The surface covered by this nanobody was a largely helical face of a hemerythrin-like metal-binding domain from Campylobacterota, rich in acidic side chains with a few leucines alongside. All structures and outcomes here were computed, and none was measured in an assay.

Target: MEFYMIELNTIPLVPIDSMNETHLEEVEIINTLLTQLQAKADFVVISKTFEELLEHMQEHFATEEKMMQDAHYPSFRMHKADHDKVLNETRYAEMEWRNRKEIDALKAYFEEEILTWLDQHIKAMDTPMADFLGTKHARYGL

Starting nanobody: QVQLVESGGGLVQAGGSLRLSCAASGSTPNARSRGWYRQAPGKQRELVAAILRTGSAYYADSVKGRFTLSRDNAKNTVYLQMNSLKPEDTAVYYCNVRKKQRYWGQGTQVTVSS

Co-folded model of the target and the binder:
Amino acid sequence: MEFYMIELNTIPLVPIDSMNETHLEEVEIINTLLTQLQAKADFVVISKTFEELLEHMQEHFATEEKMMQDAHYPSFRMHKADHDKVLNETRYAEMEWRNRKEIDALKAYFEEEILTWLDQHIKAMDTPMADFLGTKHARYGL
Amino acid sequence: QVQLVESGGGLVQAGGSLRLSCAASGSTPNARSRGWYRQAPGKQRELVAAILRTGSAYYADSVKGRFTLSRDNAKNTVYLQMNSLKPEDTAVYYCNVRKKQRYWGQGTQVTVSS
Repeated sequence: MEFYMIELNTIPLVPIDSMNETHLEEVEIINTLLTQLQAKADFVVISKTFEELLEHMQEHFATEEKMMQDAHYPSFRMHKADHDKVLNETRYAEMEWRNRKEIDALKAYFEEEILTWLDQHIKAMDTPMADFLGTKHARYGL
Repeated sequence: QVQLVESGGGLVQAGGSLRLSCAASGSTPNARSRGWYRQAPGKQRELVAAILRTGSAYYADSVKGRFTLSRDNAKNTVYLQMNSLKPEDTAVYYCNVRKKQRYWGQGTQVTVSS
């Protein structure tokens, strides 16, 4: 049975290193969760890691949104909308996990939806944000 | 809460090696990552290498294959082995511990002469 994990070096980088490190942390939590799902770990263990992931995602998005607000980033609303969408979808997946306890379904959700979203979001939204913040010269995390 | 002490920097000829150490005072079991950043004159600070909670390591492309990050949990210390050093590796190297907040060392100068 094939096990899927993300190599950290495949994560797209942006020109703000604190954002890059946050993305690496998030991928590590996702890989931990996928490892637990592959091993069919206990419900409580998987649920605790999922909760850690949601907390990390909330902190991640809030930090970026504050950076964008402080810099008056023109595309803030579109960027935040993508954050809100994935966070709402992930909260729904957690509710489904708690209700149905279906390991294979949760594993597929992360492998197929979340990892794809993260790659595309970093390339399409975080990169232009980080480029804009760099040209302002007075922003956090530079 | 966490204090970091770097050591191992200095002057070395191109092609040479150095080993940086970062000893932490205080507990780091909750650290999300530990690693090294560097800042060359006139440049922004950049991530060099990080070791995550599980022991997985990340390396910047510019150092991959030349630098190796390792961790000794008994000594609460992270090491950066730097081989095949180039003049472009010249920078102040800062170790870092990432918990909810970031903790930084004072920096250690690495100078690679041609």

Numbering runs sequentially along each chain, without an antibody scheme. Substitutions were always in the binder, and each mutant was built on and compared with the reference, the best design up to that point.

## Mutant 1

L52->K + T54->S + R98->K changed CDR2 and CDR3. L52 had packed against target L8 and E28, T54 had hydrogen-bonded to target E28, and R98 had formed a salt bridge with target E25. Binding was predicted to be poorer. No reliable pose emerged, and the three effects could not be separated.

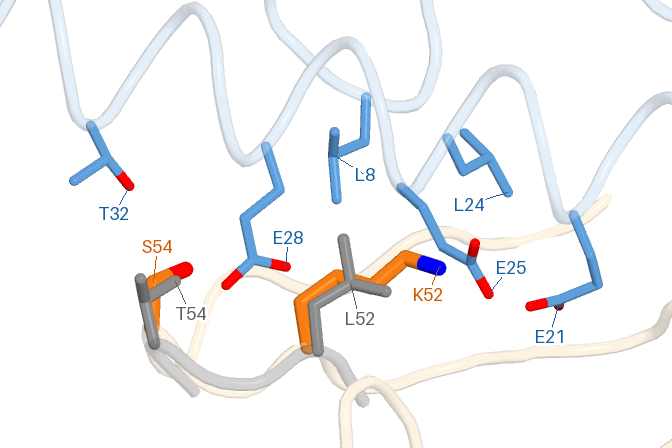
L52->K and T54->S near target L8, L24 and E28, with old side chains gray, new ones orange and target residues blue. Each close-up shows one of several predicted models, with close polar atoms joined by dashes; the text goes by what most predictions agree on, which may be fewer bonds.

## Mutant 2

L52->D changed only the leucine lying against target L8 and E28. Relative to the reference, the modelled interaction was weaker. The binder had no dependable placement, probably because aspartate removed hydrophobic contact and brought a negative charge near target E28.

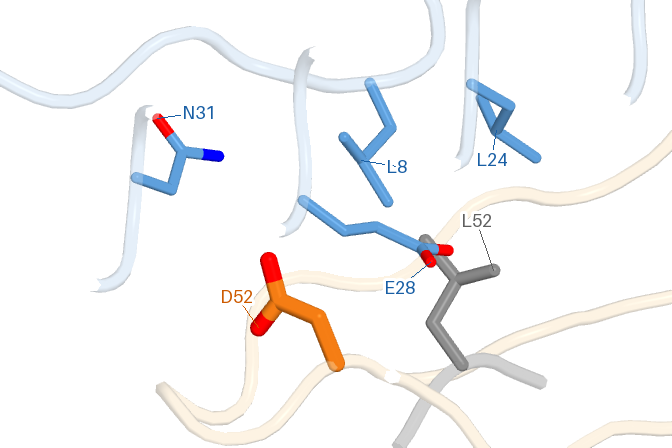
L52->D with target L8, L24 and E28.

## Mutant 3

S33->D replaced a CDR1 serine that grazed target E21 and E25. The computed interface became weaker. The pose was uncertain, and repulsion from the two glutamates was the likely cause.

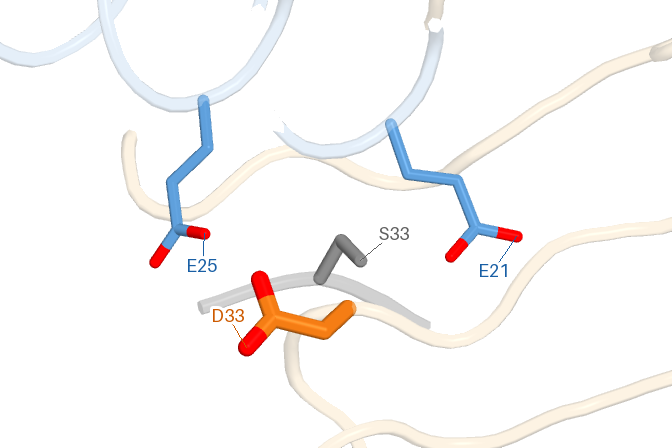
S33->D with target E21 and E25.

## Mutant 4

N30->G + R32->Y + Y58->M spanned CDR1 and CDR2. N30 had made no consistent contact, R32 had formed salt bridges with target E25 and E59, and Y58 had rested on target L8, N9, L13 and L24. Predicted affinity was greatly improved, and this became the reference.

The pose shifted. Y32 packed against target E25, I29, E52 and H56, M58 lay on target N20 and E21, and G30 brushed target E52. Binder S33 gained a hydrogen bond to target E25. Broad aromatic packing may have outweighed the lost salt bridges, but no substitution could take sole credit.

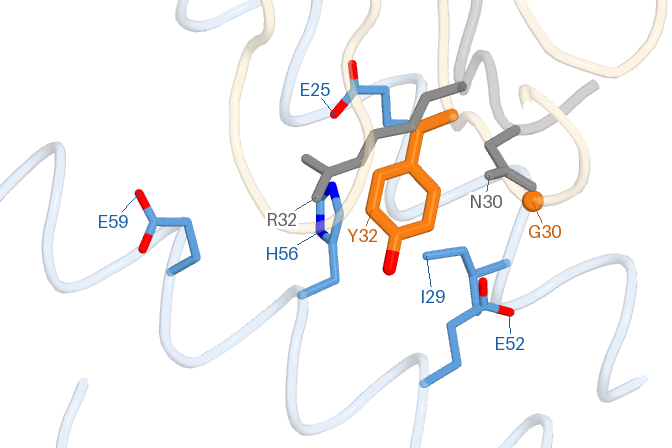
R32->Y and N30->G with target E25, I29, E52, H56 and E59.

## Mutant 5

T54->S + A57->L + M58->Y fell within CDR2. T54 had hydrogen-bonded to target E28, A57 had no regular partner, and M58 had packed on target N20 and E21. There was reason to expect much weaker binding. No convincing pose was found, and since the starting design had accommodated Y58, tyrosine could not simply be blamed.

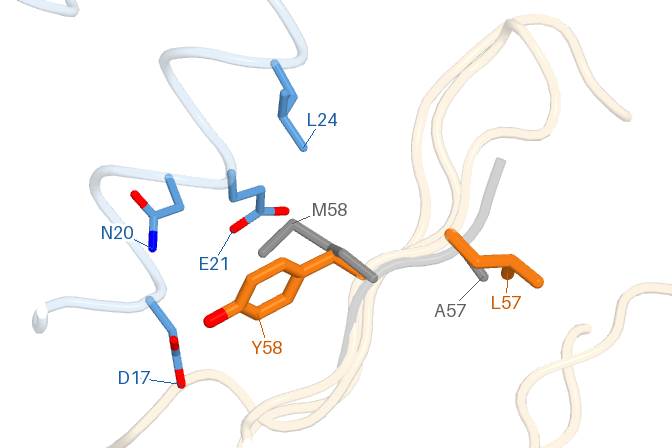
M58->Y and A57->L laid onto the earlier pose, with target D17, N20, E21 and L24.

## Mutant 6

L52->F enlarged a side chain that now packed on target L24 and E28. Binding was predicted to be comparable, so leucine stayed. The ring reached target E21 and E25 as well, suggesting room for a larger hydrophobic group but little reward for it.

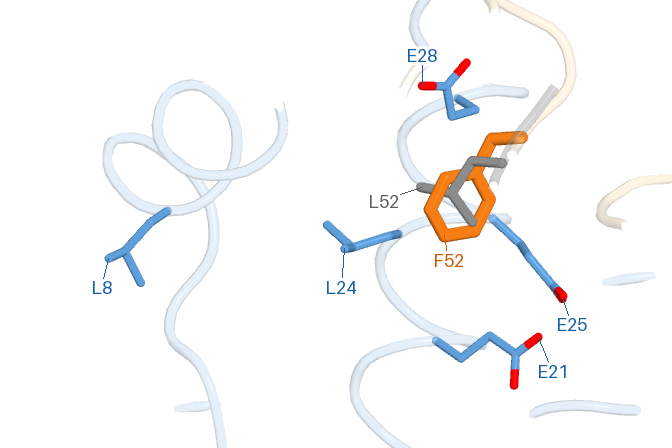
L52->F with target E21, L24, E25 and E28.

## Mutant 7

Y32->I + M58->H + R102->Y touched all three CDRs. Y32 had packed on target E25, I29, E52 and H56, M58 on target N20 and E21, and R102 had paired with the charge of target E21. The modelled interaction was far weaker than the reference's. The pose became unreliable, plausibly through losing an aromatic contact and a salt bridge together, though neither loss was isolated.

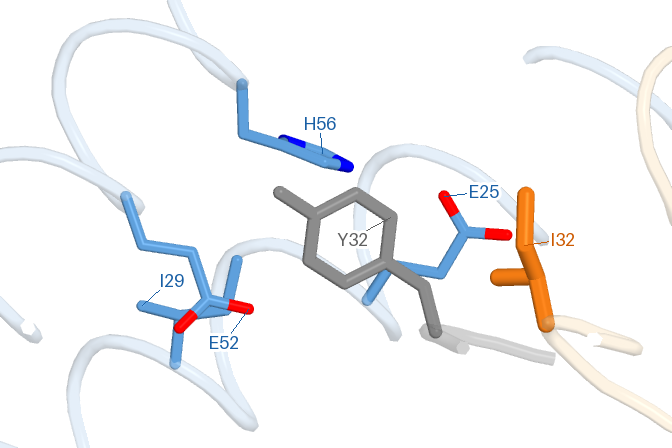
Y32->I with target E25, I29, E52 and H56.

## Mutant 8

R98->E reversed the charge of the CDR3 residue salt-bridged to target E25. The computed interface became much weaker. No trustworthy pose remained, presumably because attraction had turned into repulsion.

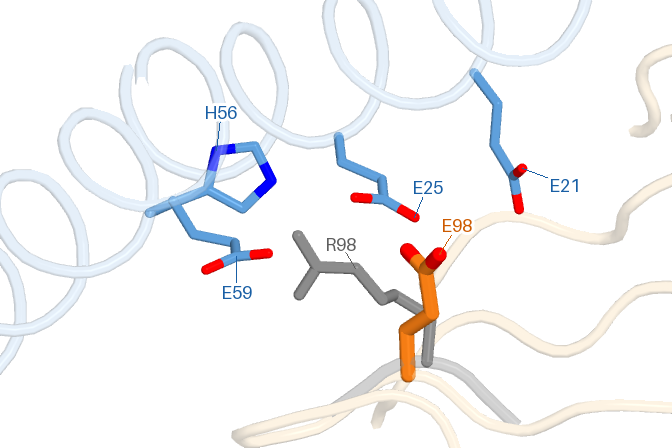
R98->E laid onto the earlier pose, with target E21, E25, H56 and E59.

## Mutant 9

Y32->W enlarged the ring lying against target E25, I29, E52 and H56. Predicted affinity improved, and the substitution was carried forward. Tryptophan kept all four contacts and added a hydrogen bond to target E52, while binder R98 gained one to target T22. The indole probably suited this site by offering both a broad face and an NH donor.

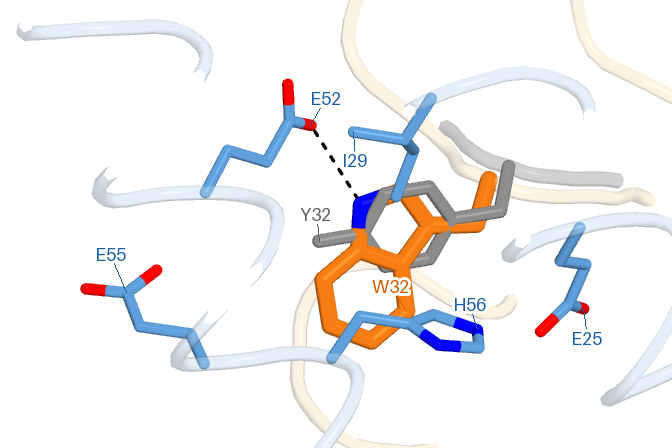
Y32->W with target E25, I29, E52 and H56.

## Mutant 10

M58->W replaced a methionine that lay on target N20, E21 and L24 in the current reference. There was reason to expect stronger binding, and this became the new reference.

W58 packed on target L8, L13 and L24, the leucines that the original tyrosine had touched, and covering them with a large ring likely drove the gain. Binder W32 traded target I29 for E59, and binder R53 lost a backbone hydrogen bond to target E28. Binder E46 also came close to the like-charged target D17.

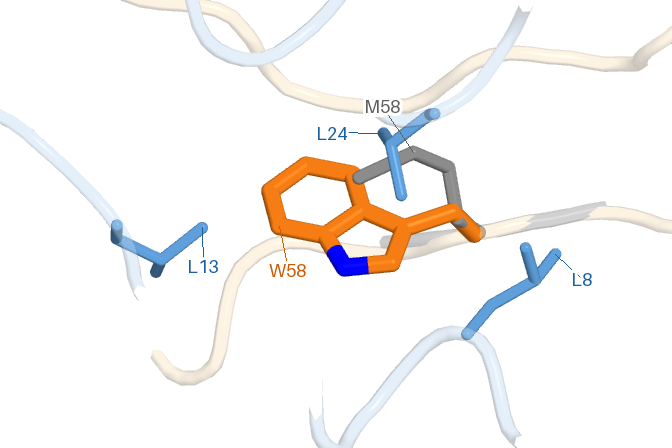
M58->W with target L8, L13 and L24, the old binder laid onto the new pose.

## Mutant 11

W32->Y changed the residue that packed on target E25, H56 and E59 and hydrogen-bonded to target E52. Binding was predicted to be poorer. This time tyrosine held no persistent contact, and binder S56 lost its hydrogen bond to target E28. The result supported a preference for the indole.

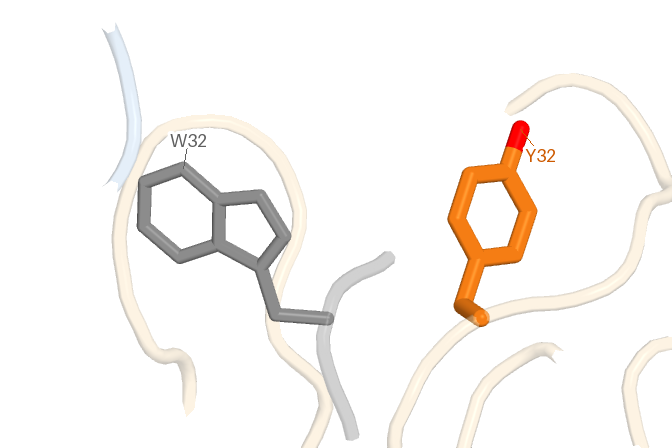
W32->Y, the old binder laid onto the new pose, with no target residue near enough to draw.

## Mutant 12

W32->Y + R53->K + Q101->E exchanged the same tryptophan, a CDR2 arginine that only brushed target E28 and E52, and a CDR3 glutamine without a stable contact. The modelled interaction was far weaker than the reference's. The binder found no convincing placement. Extra negative charge facing an acidic target may have compounded the loss of tryptophan.

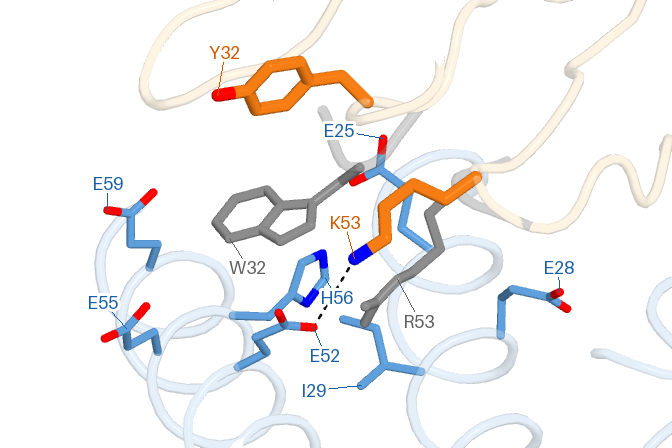
W32->Y and R53->K with target E25, E28, E52, H56 and E59.

## Mutant 13

R53->K alone kept the positive charge at the position grazing target E28 and E52. The computed interface became neither stronger nor weaker, and arginine stayed. Lysine formed a salt bridge with target E52, which perhaps added little because solvent-exposed ion pairs are often worth little.

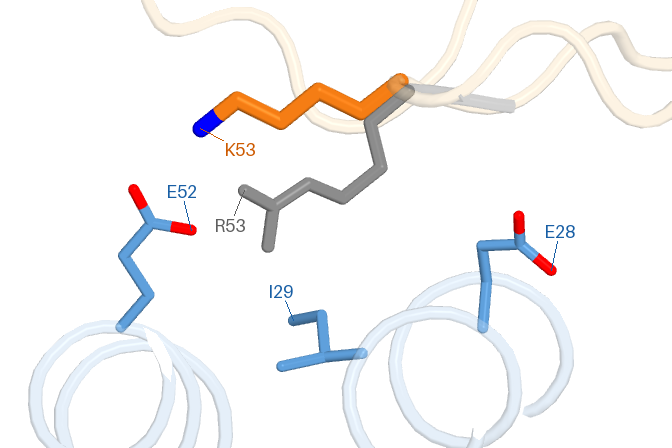
R53->K with target E28, I29 and E52.

## Mutant 14

W32->Y + R53->K + A57->I replaced the tryptophan on target E25, E52, H56 and E59, the arginine near target E28 and E52, and an alanine just touching target L8. Predicted affinity was badly compromised.

K53 bonded to target E28 and E52, but neither Y32 nor I57 kept a regular contact. Binder S33 and S56 lost hydrogen bonds to target E21 and E28, respectively. New hydrogen bonds elsewhere apparently did not compensate.

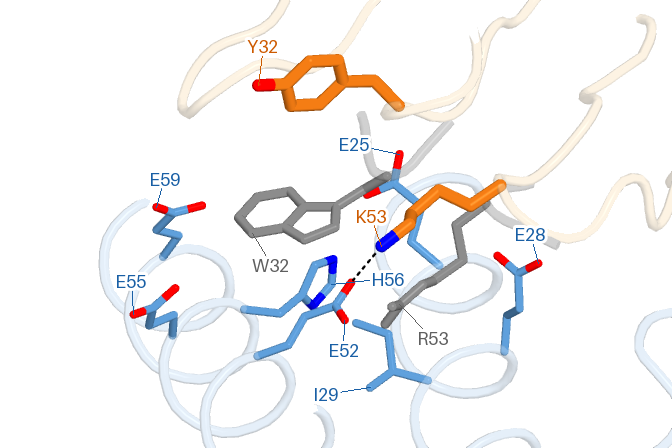
W32->Y and R53->K with target E25, E28, E52, H56 and E59.

## Mutant 15

L52->I swapped isomers at a position now packed on target L8, L24, E25 and E28. There was reason to expect weaker binding. Isoleucine retained only target E28, and binder S56 lost its hydrogen bond to that residue. Branching at the beta carbon probably kept the side chain from reaching the leucines as leucine had.

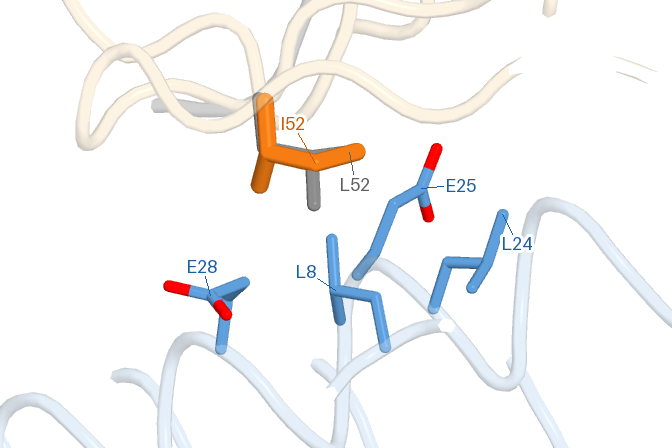
L52->I with target L8, L24, E25 and E28.

## Mutant 16

P29->S + W32->Y + R53->K combined a CDR1 position lacking any lasting contact with the tryptophan on target E25, E52, H56 and E59 and the arginine near target E28 and E52. Binding was predicted to be comparable, and the reference stood.

S29 remained out of contact, Y32 packed on target E25, I29, E52 and H56, and K53 formed a salt bridge with target E52. Removing proline may have let the loop seat the tyrosine, although the contacts did not establish this.

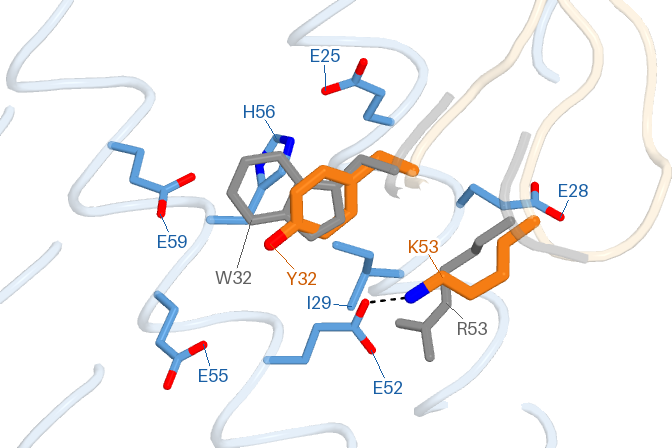
W32->Y and R53->K with target E25, I29, E52 and H56.

## What the target wanted

The best design was mutant 10, carrying N30->G + R32->W + Y58->W relative to the start. Its interface was modelled with confidence, and its predicted binding was far better than the starting nanobody's.

Final nanobody: QVQLVESGGGLVQAGGSLRLSCAASGSTPGAWSRGWYRQAPGKQRELVAAILRTGSAWYADSVKGRFTLSRDNAKNTVYLQMNSLKPEDTAVYYCNVRKKQRYWGQGTQVTVSS

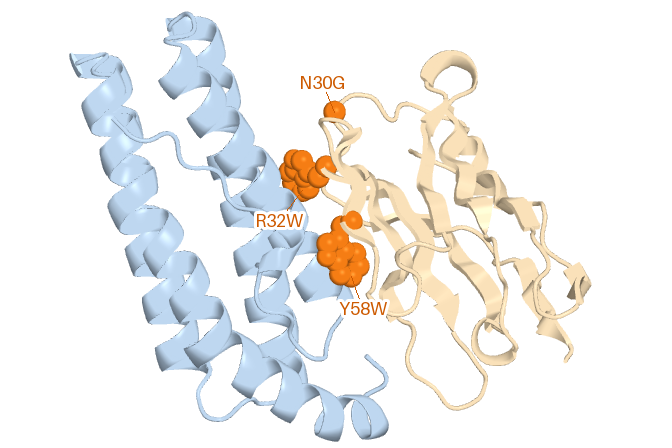
The final complex, with the target pale blue, the binder pale orange and side chains differing from the start as orange spheres.

The predictions favored large aromatics at two binder positions. At 32, tryptophan packed on target E25, H56 and E59 and hydrogen-bonded to target E52, and tyrosine matched it only in a mutant that also carried P29->S. At 58, tryptophan covered target L8, L13 and L24. Position 52 needed a hydrophobic side chain with reach, either leucine or phenylalanine.

Around these, the models favored partners for the target's carboxylates. Binder R98 and R102 paired with target E25 and E21, respectively, binder S33 hydrogen-bonded to both, and binder T54 and S56 bonded to target E28. Position 53 accepted arginine or lysine. The things to avoid were isoleucine at 52 and, above all, new acidic side chains at 33, 52 or 98, each of which weakened predicted binding on its own.